Student: The target is a DUF6455 domain-containing protein from Rhodobacterales: MTIREALGSFYAVREARLGQMGDMLDITGAMTALERGLCGDSELQSAVIRCLNCRNDEACKAWLAKAEHGAPPPSFCPNAQLFDGLRPR

The starting nanobody, numbered sequentially along its chain, is: QVQLQESGGGLVEAGGSLRLSCLGSGLILGNYYMGWFRQAPGKEREFVASINRHGNRTNYADSVKGRFTISRDNAKNTVYLQMSSLKPEDTAVYYCAGFIPILGWVWGQGTQVTVSS

Backbone model:
């Protein structure tokens, strides 16, 4: 494995995880608050860090594949409390 | 450097149609939640439409439902806004935006849409 191949793989993993974060925001309905500017930049940055350090990637993929729109964020998600607070009433 | 470039704006008569395009460079749009926002002079930027990265869920502001359609073609790295039954109230600068969690919302430069009565 070359250095370029290792770096490419690293970035691809991070990109995929952030795509999953976007899916979570969408499915849970939390994205509406972000469209309205209702989440501070520092809170969003913290959420990204939590997601990138998350060890529940496979559980996240499985949940995203089956969850119905409007479902609350799953308890394994390190951002569950934040995203739940951003959901519409 | 990540850039979004809108095109397709212009002057159109009321009742007319326009199709806006948003091309990404330095970014694969197919990985991200995408949207269109607009800003009329003296007003705050407002949400118009959004589409999830898979293309199977869309959302619209009430003021444009039934008249505007957002879509994406990930092979072309492009997001579209089909606008129909245009009204003078739709006159604004239209911005393509992508939600990229590490960067937040990334905005294009905007394209002017002017609807004459």
């Amino acid at each position: 494995m070359t250095i370029r191949e290792a770096l490419g793989s690293f970035y691809a993993v991070r990109e995929a995880r952030l795509g999953q974060m976007g899916d979570m925001l969408d499915i849970t309905g939390a994205m509406t608050a972000l469209e309205r500017g209702l989440c501070g930049d520092s809170e969003l940055q913290s959420a990204v860090i939590r997601c990138l350090n998350c060890r529940n990637d496979e559980a996240c993929k499985a949940w995203l594949a089956k969850a119905e729109h409007g479902a609350p964020p799953p308890s394994f998600c390190p951002n569950a409390q934040l995203f739940d607070g951003l959901r519409p009433r | 450097q990540v850039q979004l470039q809108e095109s397709g704006g212009g002057l159109v008569e009321a009742g007319g149609s326009l199709r806006l395009s948003c091309l990404g460079s330095g970014l694969i749009l197919g990985n991200y939640y995408m949207g269109w926002f607009r800003q009329a002079p003296g007003k705050e930027r407002e949400f118009v439409a959004s589409i999830n990265r898979h293309g199977n869920r869309t959302n619209y502001a009430d003021s444009v439902k039934g008249r505007f359609t957002i879509s994406r073609d990930n092979a072309k790295n492009t997001v579209y806004l089909q606008m129909s039954s245009l009204k003078p109230e739709d006159t604004a600068v239209y911005y393509c935006a992508g939600f990229i969690p590490i960067l937040g919302w990334v905005w294009g430069q905007g394209t002017q849409v002017t609807v004459s009565s």

Tutor: All structures and binding effects here are computed, not measured, and may be mistaken.

Student: What does the first candidate, I28→T + P101→E, do?

Tutor: In the binder, I28 in CDR1 has no stable target contact, while P101 in CDR3 rests against target L18 and M21. The candidate is predicted to bind better. The pose shifts: T28 grazes target E15, E101 grazes target L18 and V48, and binder I102 and L103 now reach target I49 and Q45. That repositioning may explain the gain, though neither replacement can be credited alone. This becomes the parent, the design on which replacements are made until one improves on it.

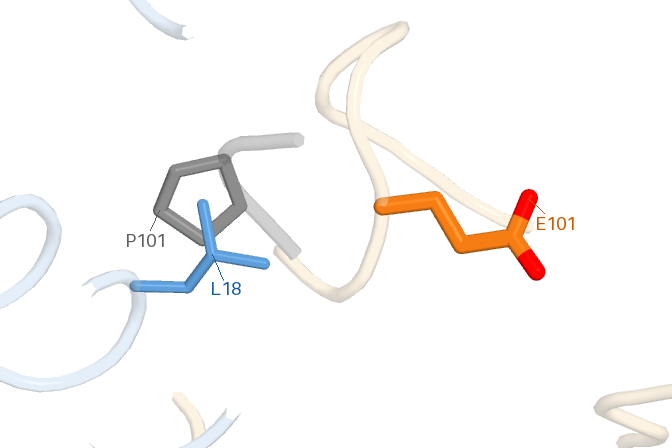
P101→E near target L18, with the old binder laid onto the new pose, the old side chain gray, the new one orange and target residues blue. Dashes in these pictures mark polar contacts in a single prediction; a bond that most other predictions lack is treated as absent in the text.

Student: What about L27→F in CDR1?

Tutor: L27 makes no lasting contact with the target. Predicted affinity is about the same, so the parent stays. Some contacts shuffle elsewhere, but phenylalanine does not engage the target either, which probably explains the indifference.

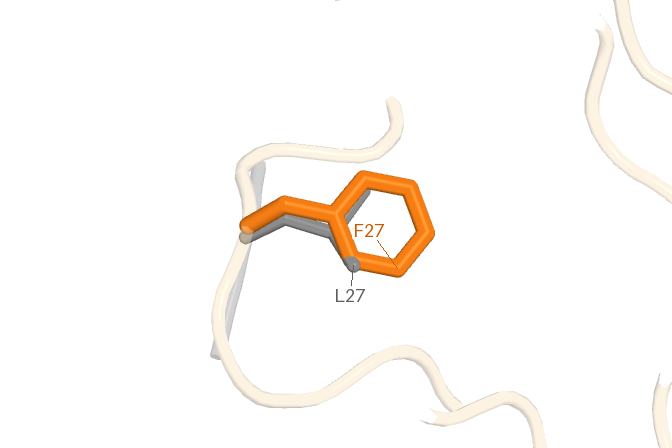
L27→F, with the old binder laid onto the new pose and no target residue near enough to draw.

Student: And H54→N in CDR2?

Tutor: H54 hydrogen-bonds to target D23. This candidate is predicted to bind worse. Asparagine holds no stable contact, and neighboring binder R53 loses its packing against D23. Although asparagine can form hydrogen bonds, it may be too short to make this one.

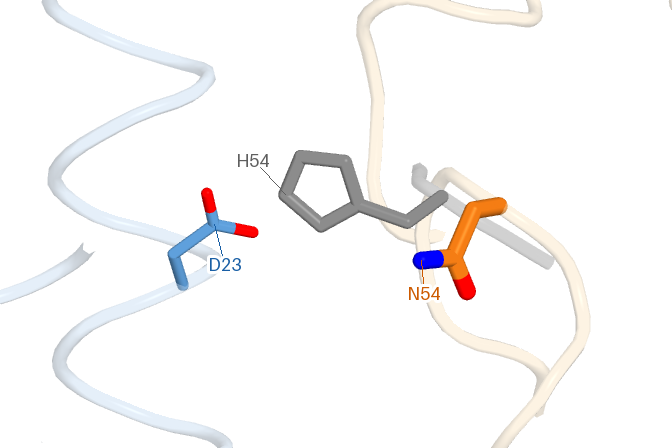
H54→N beside target D23.

Student: How does R57→E + G104→V fare?

Tutor: R57 in CDR2 lies against target D26 and H69, forming a salt bridge with the first and a hydrogen bond with the second. G104 in CDR3 brushes target L44 and V48. By the model, the candidate is far less likely to bind, and it has no reliable placement. Putting a negative charge beside D26 is a plausible cause, but valine's added bulk could also contribute.

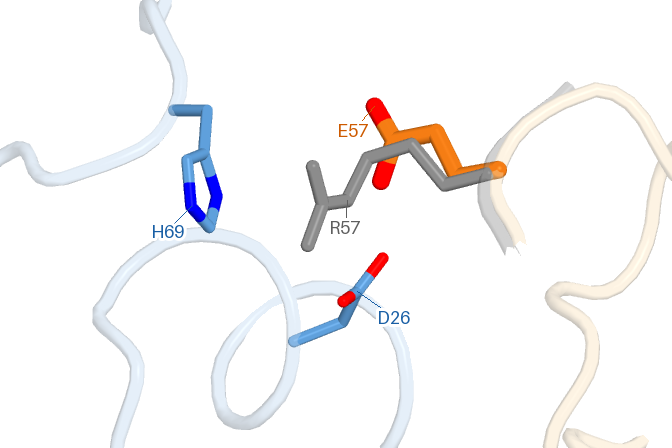
R57→E laid onto the parent's pose, with target D26 and H69.

Student: What happens with T28→Y?

Tutor: T28 only skims target E15. Predicted binding is essentially unchanged, and threonine stays. Tyrosine finds no steady partner, and binder I102 loses its packing with target V48 and I49. The ring seems to offer nothing at this edge of the interface.

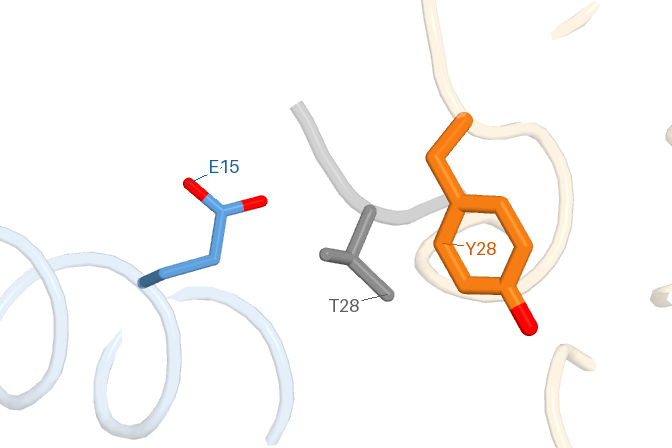
T28→Y near target E15.

Student: What of S50→D + I102→L?

Tutor: S50 in CDR2 hydrogen-bonds to target E35, and I102 in CDR3 sits against target V48 and I49. Together the replacements are predicted to weaken binding. Aspartate presses a like charge against E35, leucine only brushes target Q45, V48 and L52, and binder Y33 and H54 lose their hydrogen bonds. Either repulsion or looser packing could be responsible.

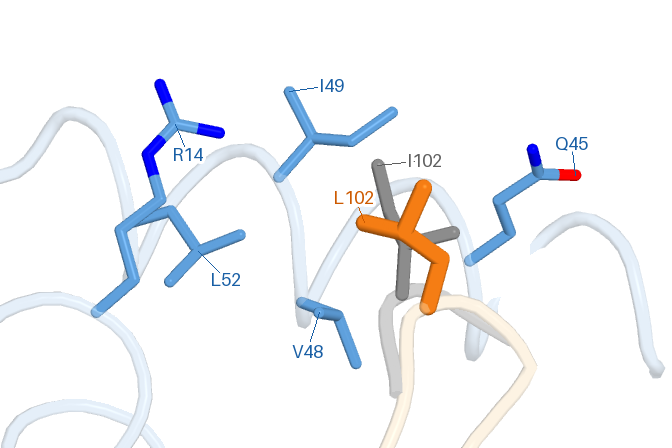
I102→L among target R14, Q45, V48, I49 and L52.

Student: How about Y32→G + F99→S?

Tutor: Y32 in CDR1 leans on target E15 and hydrogen-bonds to it. F99 in CDR3 covers target M21, G22, L25 and L44, a largely hydrophobic patch. Predicted affinity is far lower, and no convincing complex emerges. Removing two rings probably strips away much of the packing, though their separate shares are unknown.

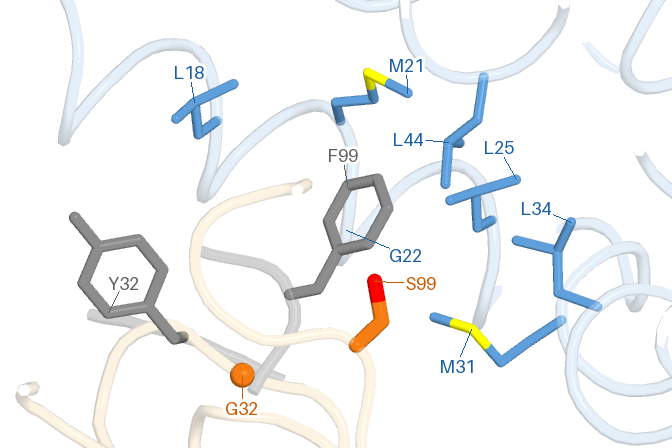
F99→S and Y32→G, with target L18, M21, G22, L25, M31, L34 and L44.

Student: And I102→L by itself?

Tutor: Here only the isoleucine against target V48 and I49 changes. Predicted affinity is lower than the parent's. Leucine makes just glancing contact with those two and with target Q45 and L52. The side chains are isomers, so shape probably matters: isoleucine branches nearer the backbone and seems to fit this helix better. Whether S50→D added to the earlier loss remains unknown.

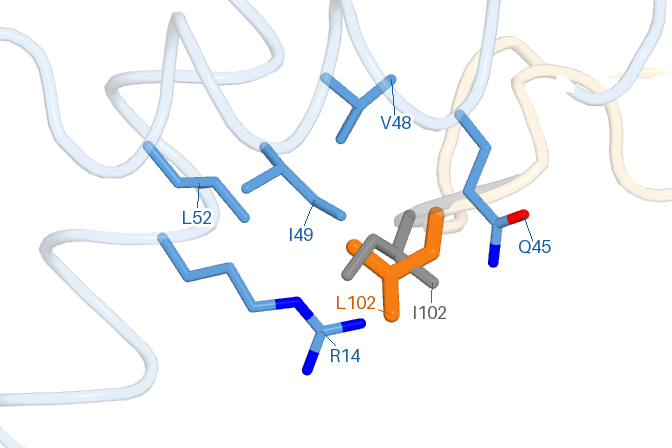
I102→L alone, among target R14, Q45, V48, I49 and L52.

Student: What does S50→Y do?

Tutor: The small serine donates a hydrogen bond to target E35. With tyrosine, the candidate is predicted to bind much worse and cannot be placed with confidence. There is probably no room for a ring where E35 meets the binder, even one that keeps a hydroxyl.

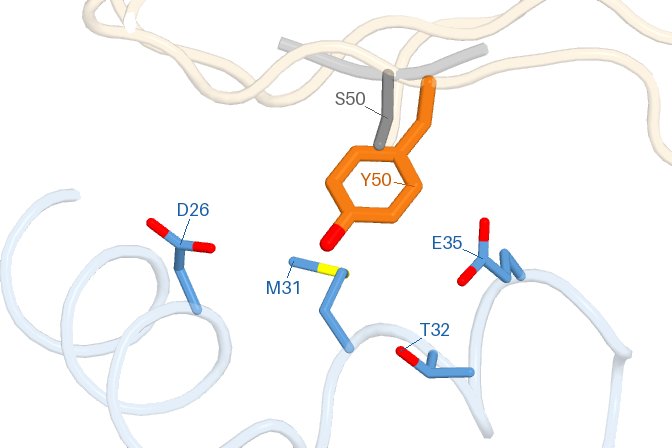
S50→Y near target D26, M31, T32 and E35.

Student: And F99→H?

Tutor: F99 lies on target M21, G22, L25 and L44. Histidine is predicted to weaken binding greatly. It settles against target M31 and L34 instead, and binder L103 loses target Q45. A polar ring seems a poor match for this greasy surface.

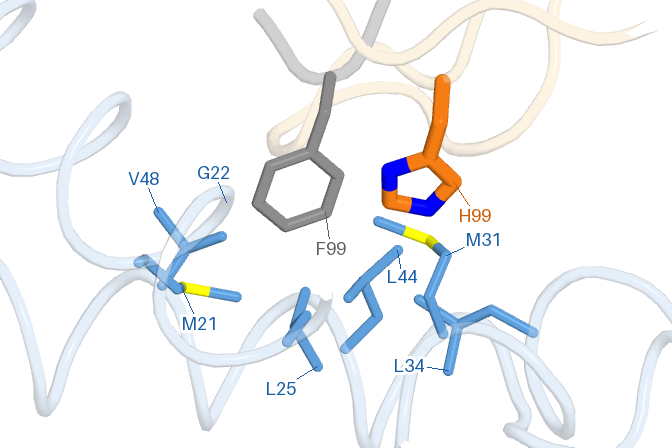
F99→H among target M21, G22, L25, M31, L34, L44 and V48.

Student: What about F99→Q?

Tutor: This replaces the same phenylalanine on the hydrophobic patch. The model finds the candidate far less likely to bind, with no dependable pose. Burying an amide without hydrogen-bond partners is costly, which may explain why glutamine fares like histidine.

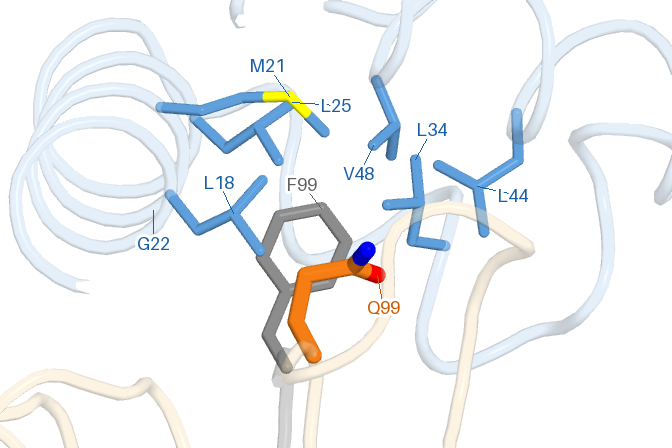
F99→Q among target L18, M21, G22, L25, L34, L44 and V48.

Student: How does I100→K in CDR3 turn out?

Tutor: I100 lightly touches target L18. Predicted affinity drops. Lysine finds no lasting partner, and binder N31 and Y32 lose their hydrogen bonds to target E15, despite some new contacts from CDR3. The isoleucine may help position the loops more than it grips the target.

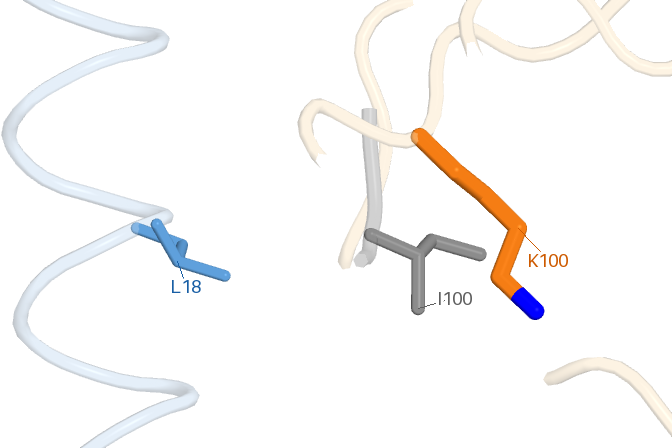
I100→K near target L18.

Student: And E101→L?

Tutor: E101 only grazes target L18 and V48. This candidate is predicted to bind far worse. Leucine rests against target E15 and L18, but binder I102 and L103 lose their hold on target I49 and Q45. The local packing apparently comes at the expense of the rest of the loop.

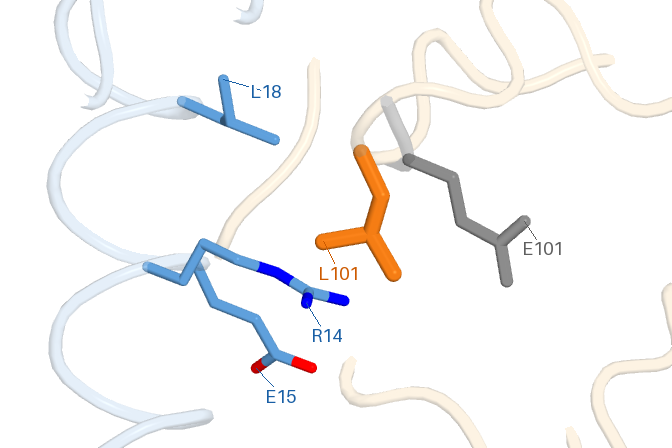
E101→L beside target R14, E15 and L18.

Student: What happens with T28→H + R57→L?

Tutor: T28 skims target E15, while R57 pairs with target D26 and hydrogen-bonds to target H69. The combination is predicted to weaken binding sharply, leaving the pose uncertain. Leucine can make neither of arginine's polar interactions. Since position 28 tolerated tyrosine, losing R57 is the likelier cause, though no candidate isolates it.

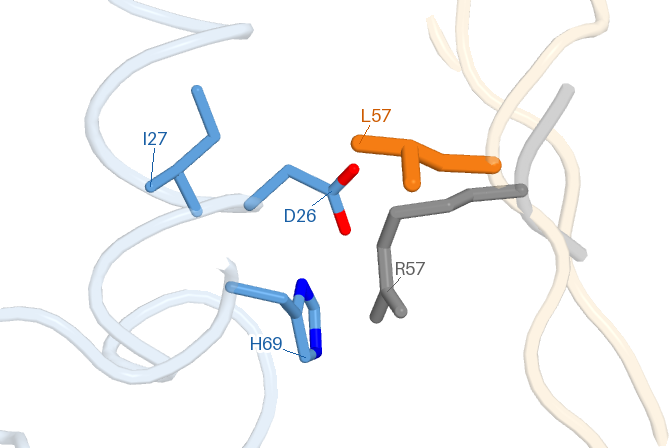
R57→L with target D26, I27 and H69.

Student: What of E101→F?

Tutor: Again the glutamate has just faint contact with target L18 and V48. Predicted affinity is much lower. The ring spreads over target L18, M21, G22 and V48, but the pose shifts, and binder I102 and L103 again lose target I49 and Q45. Both hydrophobic replacements here seem to draw CDR3 out of a more favorable arrangement.

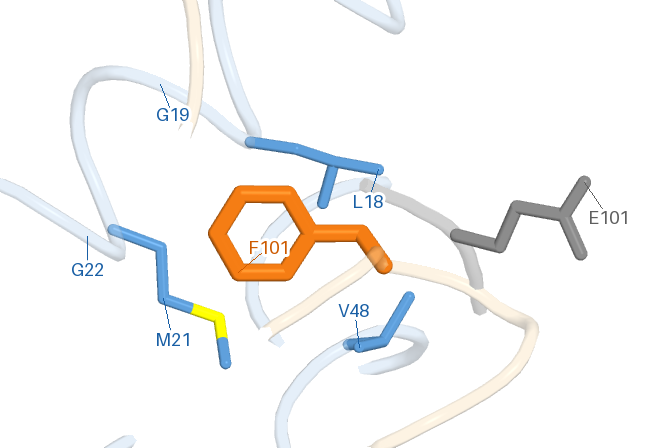
E101→F among target L18, G19, M21, G22 and V48.

Student: How about L103→F in CDR3?

Tutor: L103 leans on target Q45. Phenylalanine is predicted to strengthen binding, and this candidate becomes the parent. The ring keeps the same partner, while binder Y32 loses its hydrogen bond to target E15. A broad, flat face may cover glutamine better, but the contacts alone do not explain the gain.

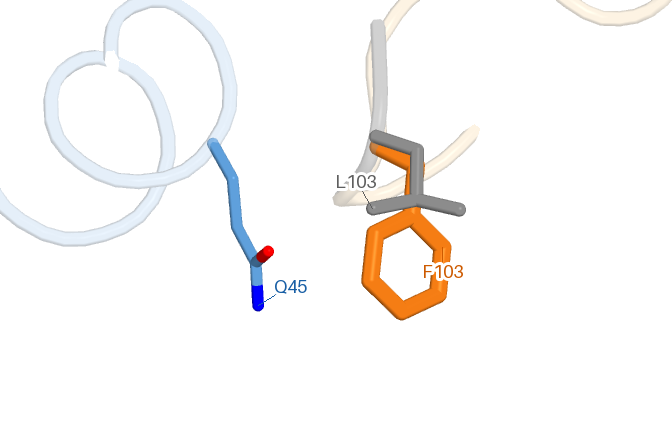
L103→F beside target Q45.

Student: And Y33→P in CDR1?

Tutor: Y33 lies against target D26 and M31 and hydrogen-bonds to target E35. By the model, binding becomes far less likely, and no trustworthy pose appears. Proline removes both ring and hydroxyl and constrains the backbone, any of which could be responsible.

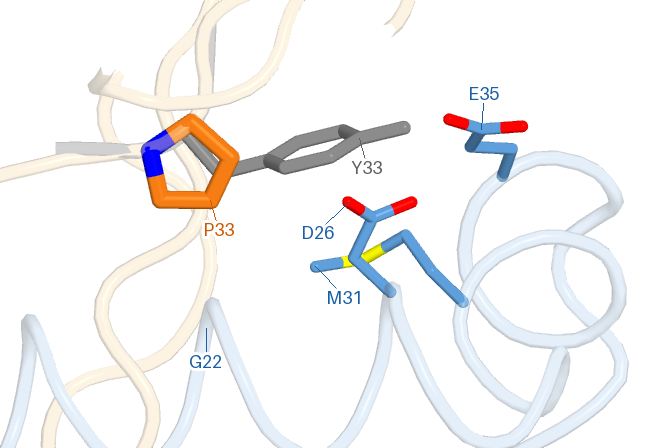
Y33→P laid onto the parent's pose, with target G22, D26, M31 and E35.

Student: What does F99→I do?

Tutor: In this parent, F99 sits against target M21, L25 and L44. The candidate is predicted to bind far better and becomes the parent. Isoleucine lightly touches target L18, L25, L34, L44 and V48. Binder W105 moves from target M31 onto L34 and L44, and the backbone of binder T28 hydrogen-bonds to target E15, although binder H54 loses its bond to target D23. Unlike histidine or glutamine, isoleucine trims bulk while staying hydrophobic, which may let its neighbors settle better.

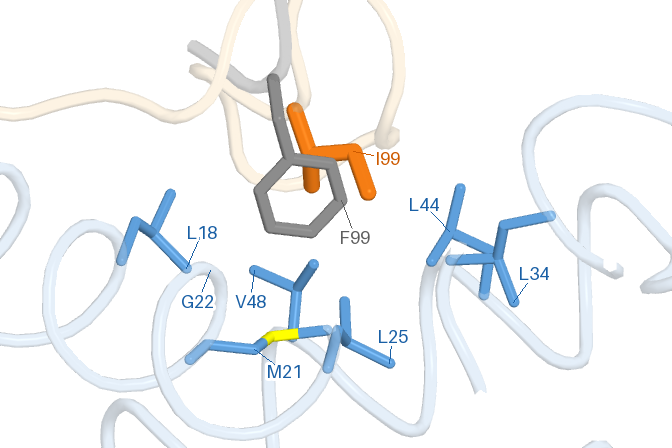
F99→I among target L18, M21, G22, L25, L34, L44 and V48.

Student: And G104→E?

Tutor: G104 just brushes target L44. Predicted affinity is lower, so glycine stays. Glutamate forms a salt bridge with target R14, but the pose shifts: binder T28 loses its bond to target E15, and binder Y33 and F37 lose contacts with target E35. The new interactions apparently do not repay that disruption.

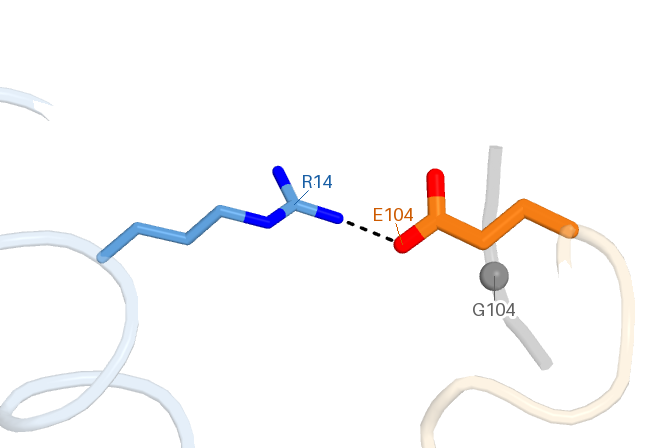
G104→E near target R14, with the old binder laid onto the new pose.

Student: Which design is best overall?

Tutor: The one carrying I28→T + F99→I + P101→E + L103→F, which has a confidently modelled interface and is predicted to bind far better than the start: QVQLQESGGGLVEAGGSLRLSCLGSGLTLGNYYMGWFRQAPGKEREFVASINRHGNRTNYADSVKGRFTISRDNAKNTVYLQMSSLKPEDTAVYYCAGIIEIFGWVWGQGTQVTVSS

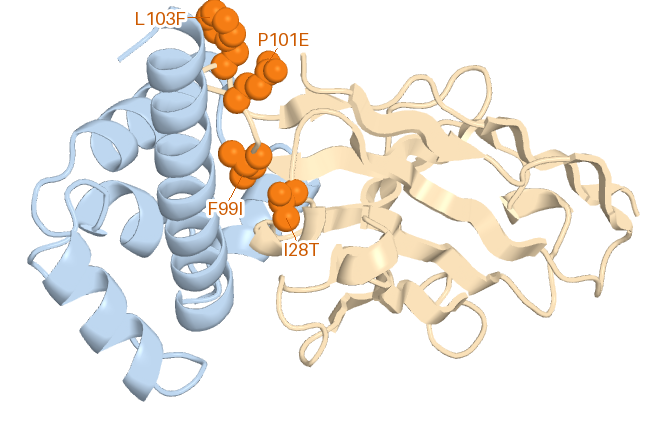
The final complex, with the target pale blue, the binder pale orange and side chains that differ from the start as orange spheres.

Student: What does this target want from a binder?

Tutor: The predictions favor hydrogen-bond donors and positive charges facing its acidic residues. Binder R53 pairs with target D23, binder N52 and R57 with target D26, and binder N31 and the T28 backbone with target E15, where binder Y32 also packs. Target E35 takes hydrogen bonds from binder Y33 and a small S50, flanked by framework F37 and F47.

In CDR3, they favor well-fitted hydrophobic side chains: isoleucine at 99 and 102, phenylalanine at 103 against target Q45, and W105 against target L34 and L44. They disfavor polar residues at 99, lysine at 100, large hydrophobic residues at 101, leucine at 102 and glutamate at 104. Elsewhere they argue against proline at 33, bulk at 50, asparagine at 54 and, probably, giving up R57.